The target was competence protein ComK from Bacillaceae.

Target sequence: MNLFIQGHYIITYSLMYMISRYDRYGNPFTQIVETGRTIFINKSPIEVLAYSLRCIGCTLDGAIESSKWMLKMEKMVPIVANPFQEVVLFPTRSLTHEDSIWFNPYHIRRTSNIKGKTLIILSNLSSLYIPTRISSFNTKIQSVEQLKKMTTEVANGTFTMVLESEKRKEVKKTNTKQKD

Starting minibinder: MTLAELTEQFIKEYFGDIELDFVFENISVTVLDDGTVRIENLNTGFEVYLYQRIAEDFLEYLKERMQ

This is the structural model for those sequences.
């Protein structure tokens, strides 16, 4: 179980963002910022994401394909990084771009437009200033919310046909609500 | 140099000039079972984790400079 894997970083709801950086010799590493700690690991953000998903029984490729299918998007899709804690991350650039910053919208408290760029206030009151336009950034937050909503509906079985013998009571509820 | 001073020096030399919201005073350094290093500020409880090769390099850095 992942509780006994100390050298393996598992993405949880505590992740606020992660960013690729380079050491003084040009070697890449990721700085992962959680609400109460920072983790330094010599992997790219996409490798961190892939490994974390694998540790909880998922794959990065599967998560990408699911997001593309559900959102009808072709690129820069948000990723369900931890379905058990409902952690969905989105990148500021393409999925493989080394300068991409991956955000957990759960921790985004405020976005503000400052001279065409975006100031982000996080849940621990720290801030980031990024060169992305606020409309683009907020659109990505909305895609995360949409993905979370759709995956919740699937997980609750609201789209699953039920083949049970008590169909009369279920048919009586056919003013068919879709979601709560 | 103190453990805290050596630790701060390592971070700055290894990663360069990065944004890190951590106070290098009154710290505890723990090596976990898998070799991961946990650095904790005992006053605030904030932690810095060094994984894999970074952890190995840090421990060697300390070994060379603490005796």
């Amino acid at each position: 179980m992942n509780l006994f894997i100390q050298g393996h970083y598992i993405i949880t709801y505590s992740l606020m963002y992660m960013i690729s950086r380079y050491d003084r010799y040009g070697n890449p590493f990721t700085q992962i910022v959680e609400t109460g700690r920072t983790i330094f690991i010599n992997k790219s953000p996409i490798e961190v994401l892939a490994y974390s998903l694998r540790c909880i029984g998922c794959t990065l490729d599967g998560a990408i394909e699911s997001s593309k299918w559900m959102l009808k998007m072709e690129k820069m899709v948000p990723i369900v990084a931890n379905p058990f804690q409902e952690v969905v991350l989105f990148p500021t650039r393409s999925l493989t771009h080394e300068d991409s910053i991956w955000f957990n919208p759960y921790h985004i408290r405020r976005t503000s437009n400052i001279k065409g760029k975006t100031l982000i206030i996080l849940s621990n009151l720290s801030s980031l200033y990024i060169p992305t336009r606020i409309s683009s950034f907020n659109t990505k937050i909305q895609s995360v919310e949409q993905l979370k909503k759709m995956t919740t509906e699937v997980a609750n079985g609201t789209f699953t046909m039920v083949l049970e013998s008590e169909k009369r009571k279920e048919v009586k509820k056919t003013n068919t609500k879709q979601k709560d | 140099m103190t453990l805290a001073e050596l630790t701060e020096q390592f971070i700055k030399e290894y990663f360069g000039d990065i944004e890190l919201d951590f106070v290098f005073e009154n710290i505890s350094v723990t090596v976990l079972d898998d070799g991961t290093v946990r650095i904790e500020n005992l006053n605030t409880g904030f932690e810095v984790y060094l994984y894999q090769r970074i952890a190995e390099d840090f421990l060697e850095y300390l070994k060379e400079r603490m005796q």

Every structure and every effect described here was predicted by computer rather than measured.

## Variant 1: L50M

L50M was predicted to leave the binder about as potent at binding ComK as the starting design. In the binder's third strand, L50 rested against target F40, which methionine only grazed. The looser contact had no apparent cost, and the starting sequence remained the working design.

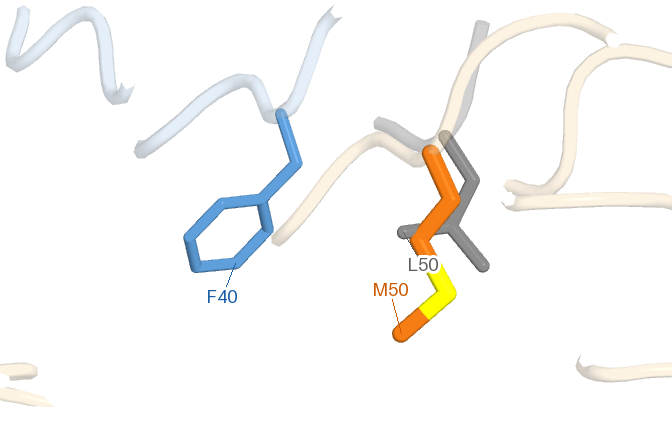
L50M beside target F40, with the old side chain in gray, the new one in orange and the target in blue. The close-ups each come from a single predicted structure, whose polar contacts are dashed; the text counts only contacts that most of the models share.

## Variant 2: Y14K

What Y14K produced, in the model, was tighter binding. Tyrosine in the binder's first helix had only brushed target D23 and R24. Lysine formed a salt bridge with D23 and a backbone hydrogen bond with R24, so charge pairing probably explained the gain. This became the working design.

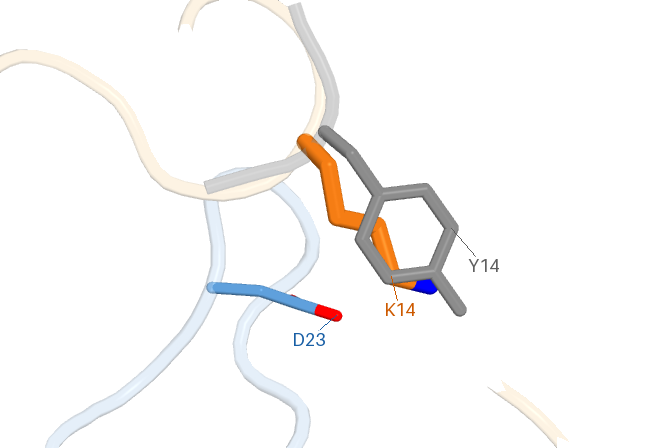
Y14K beside target D23.

## Variant 3: K14Y, L20F, F46Q, Y51F

The variant with K14Y, L20F, F46Q and Y51F lost much of its predicted affinity and was dropped. Restoring tyrosine broke the salt bridge to target D23, a likely contributor, and binder Q46 made less contact with target G36 than phenylalanine had. Binder F20 still lay against target T38 and F40, while F51 traded target G7 for F4.

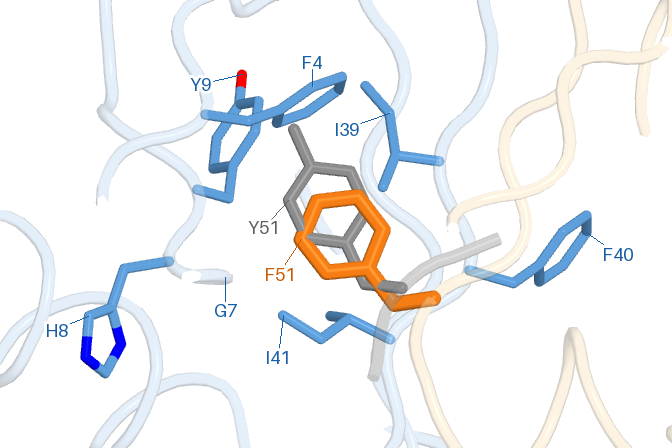
Y51F among target F4, G7, H8, Y9 and I39 to I41.

## Variant 4: K14N, G45A, L50A, R53L

Together, K14N, G45A, L50A and R53L were predicted to weaken binding sharply, and none was kept. The binder could not be placed reliably, so its new contacts were unknown. Losing the charge that paired with target D23 and shrinking the leucine against target F40 were plausible causes.

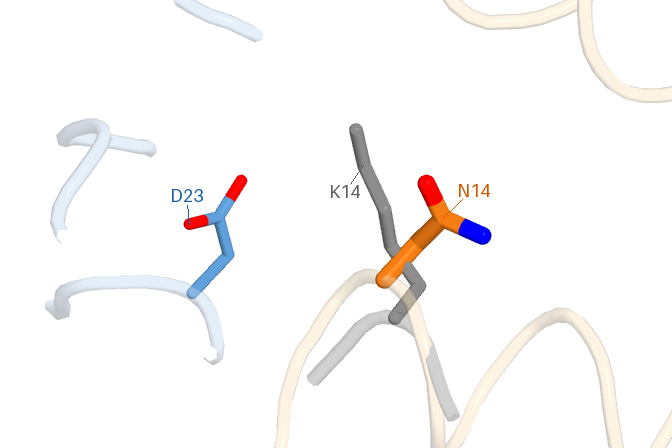
K14N near target D23, with the variant laid onto the earlier design's pose.

## Variant 5: K14R, F15M, D33Y, E47F

Modelling suggested that K14R, F15M, D33Y and E47F would make the binder far less potent than the working design, which stayed in place. Again, no trustworthy arrangement emerged. Arginine preserved the positive charge, whereas F15M removed a ring that had sat against target F29 and F40. That may have mattered, but no single substitution could be blamed.

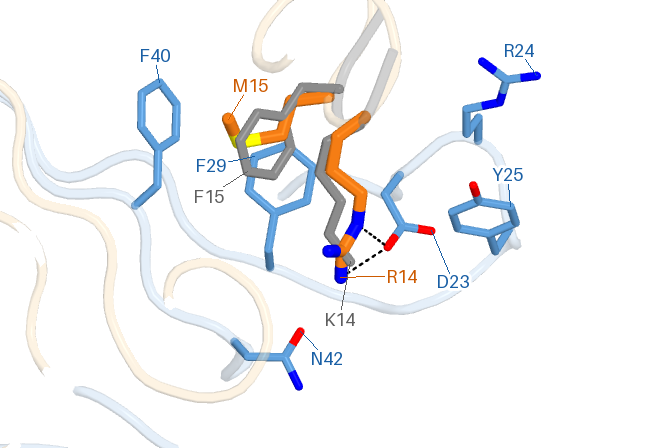
F15M and K14R with target D23, R24, Y25, F29, F40 and N42.

## Variant 6: L20P, Y51M

L20P with Y51M produced much weaker computed binding, and the pair was discarded. Binder L20 had reached from a loop to target T38 and F40, but proline made no lasting contact. Binder M51 retained tyrosine's partners and added target F4. This pointed toward the proline, which is shorter than leucine and constrains the backbone, though it was not tested alone.

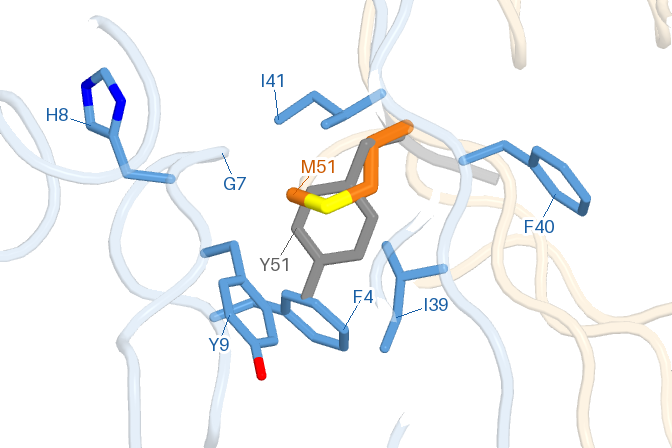
Y51M among target F4, G7, H8, Y9 and I39 to I41.

## Variant 7: F46M, Q52F

The F46M and Q52F variant gained predicted affinity and became the working design. Binder M46 lay against target G36, as phenylalanine had. At loop position 52, the binder gave up a hydrogen bond to the backbone of target G7, but the new ring touched G7 and K43 as well as I41. Broader nonpolar contact could explain the gain, although the two substitutions were not separated.

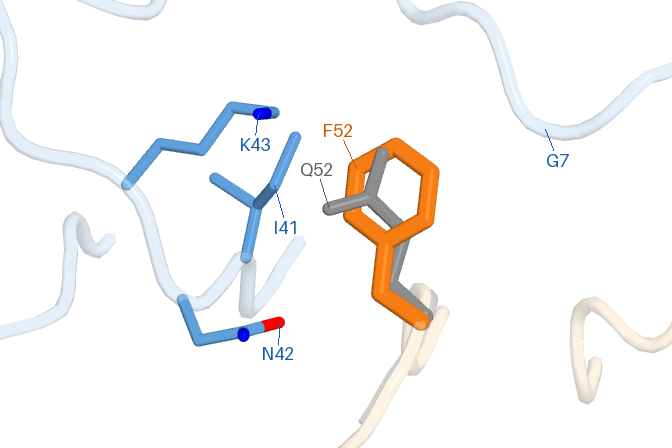
Q52F with target G7, I41, N42 and K43.

## Variant 8: K14Y, D34L, L50I, F52S

K14Y, D34L, L50I and F52S were predicted to weaken binding greatly and were not carried forward. Each removed something: K14Y the salt bridge to target D23, D34L a hydrogen bond to target G7, L50I close contact with target F40, and F52S the ring against target G7, I41 and K43. Binder I54 also lost its hold on target F40 and I41, so the damage may have been cumulative.

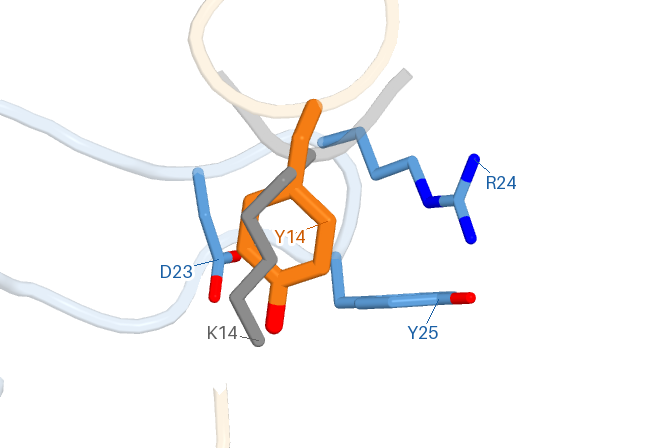
K14Y beside target D23, R24 and Y25.

## Variant 9: E13A, I18V

E13A and I18V rendered the binder less potent in the model, so the working design stood. Binder position 13 only skimmed target R24 and Y25 with either side chain. In the loop, V18 kept the contact with target F40 and added target R21. These contacts did not explain the loss.

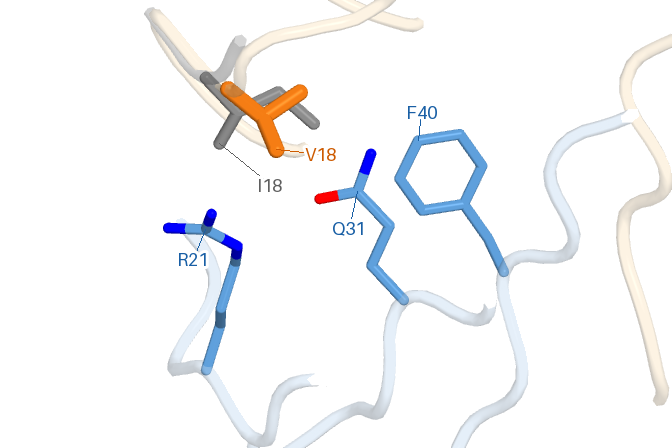
I18V with target R21, Q31 and F40.

## Variant 10: E47D, Y51A

What E47D and Y51A produced was far weaker predicted binding, and both were set aside. Binder D47 gained a salt bridge to target R37 but lost a backbone hydrogen bond to target G36. Binder A51 kept its backbone bond to target F40 and touched F4 and I41, yet no longer reached G7, Y9 or I39. Alanine was perhaps too small to cover that largely nonpolar patch.

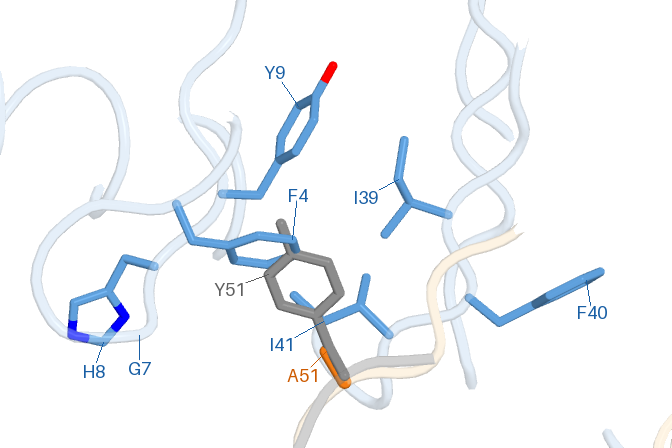
Y51A among target F4, G7, H8, Y9 and I39 to I41.

## Variant 11: G16S

The G16S variant lost a great deal of computed affinity and was dropped. Glycine and serine alike made only glancing contact with target R24, so the interface offered no explanation. Glycine can adopt backbone angles that strain other residues, and this binder loop may have needed that freedom.

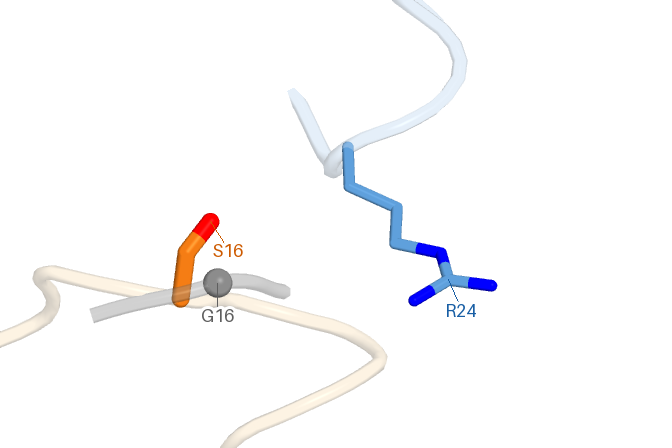
G16S beside target R24.

## Variant 12: F15Y, Y51N

F15Y and Y51N were predicted to weaken binding severely, leaving the working design unchanged. Binder Y15 retained phenylalanine's contacts with target D23, F29 and F40. The small, polar N51 kept its backbone bond and touched target F4, but lost G7, Y9, I39 and I41. Its binder neighbour F52 also lost target I41 and K43. As with alanine, poor coverage of this patch was a plausible cause, though the added hydroxyl at position 15 could have contributed.

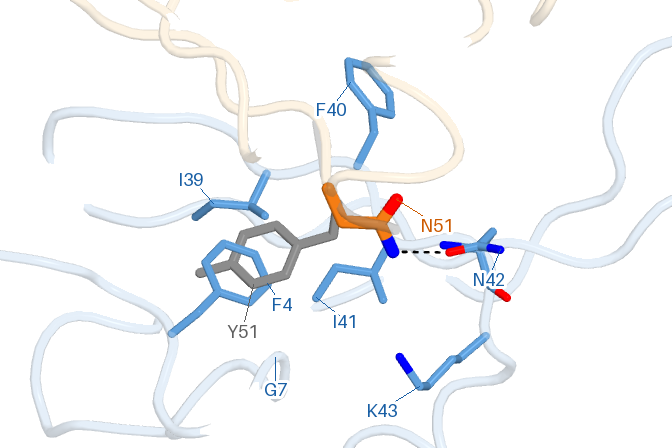
Y51N among target F4, G7 and I39 to K43.

## Variant 13: I11F, E19R, N43D, Y51M

I11F, E19R, N43D and Y51M made the binder more potent by prediction, and all four entered the working design. Binder F11 reached target F40, where isoleucine had made no steady contact. Binder R19 kept the backbone hydrogen bond to target Q31 and added a bond to the backbone of target S127. Position 43 of the binder stayed out of contact.

Binder M51 lost target Y9 but still covered G7, I39 and I41, as a long, nonpolar side chain can. The new contacts may have driven the gain, although no substitution was isolated. Methionine's presence here also strengthened the suspicion that L20P had hurt variant 6.

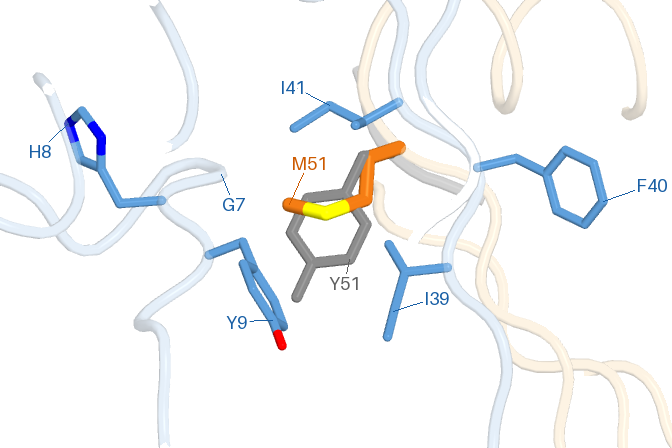
Y51M among target G7, H8, Y9 and I39 to I41.

## Variant 14: Y49F, R53H

Y49F and R53H produced essentially unaltered binding in the model and were not adopted. Binder F49 preserved the backbone bonds to target T38 and F40 and the contacts with R37 and I39, adding F4. Binder H53 kept the backbone bond to target N42 and also leaned against it. Backbone bonds need no particular side chain, which may explain the tolerance.

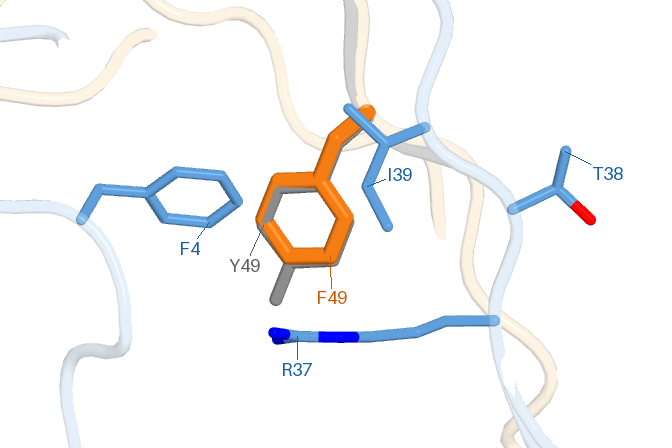
Y49F with target F4, R37, T38 and I39.

## Variant 15: I18Y, L20M

The I18Y and L20M variant lost predicted affinity and was not kept. Binder Y18 gave up isoleucine's contact with target F40, while M20 held on to F40 but lost target T38. The original branched side chains seemed to fit this surface better, though either substitution could have been responsible.

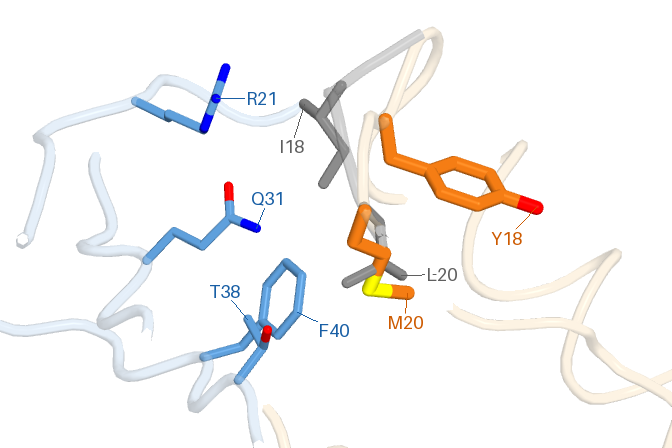
L20M and I18Y with target R21, Q31, T38 and F40.

## The final design

The best design was variant 13, which carried I11F, Y14K, E19R, N43D, F46M, Y51M and Q52F. It was predicted to bind far better than the start, with a confidently modelled interface.

Final sequence: MTLAELTEQFFKEKFGDIRLDFVFENISVTVLDDGTVRIENLDTGMEVYLMFRIAEDFLEYLKERMQ

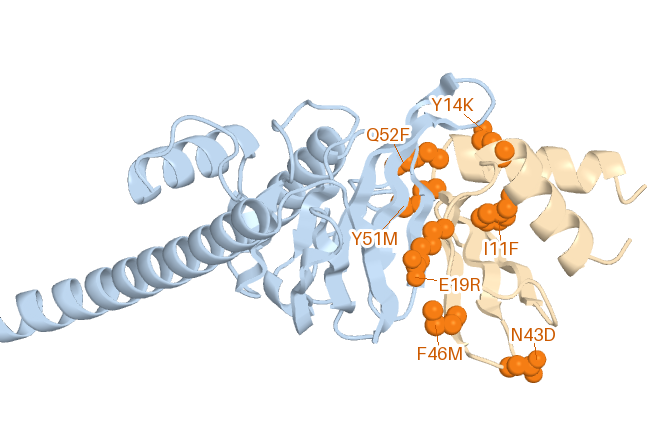
The final complex, with the target in pale blue, the binder in pale orange and side chains that differ from the start as orange spheres.

## What ComK wants from a binder

The predictions favored a binder strand paired with the target's backbone, joining binder positions 47, 49 and 51 to target G36, T38 and F40. Target F40 was also the hub of the side-chain contacts, surrounded by the binder's nonpolar F11, F15, I18, L20, V48, L50 and I54.

Around that centre, they favored lysine at binder position 14 to pair with target D23, the only gain traced to a single substitution. Combined substitutions suggested a large, mostly nonpolar side chain at 51, such as tyrosine or methionine, over target I39 and I41, and phenylalanine at 52 against target G7, I41 and K43.

The predictions argued against serine in place of binder G16. Less directly, they disfavored small side chains at 51 or 52 and replacements for I18 or L20, all of which appeared only in variants with weaker computed binding.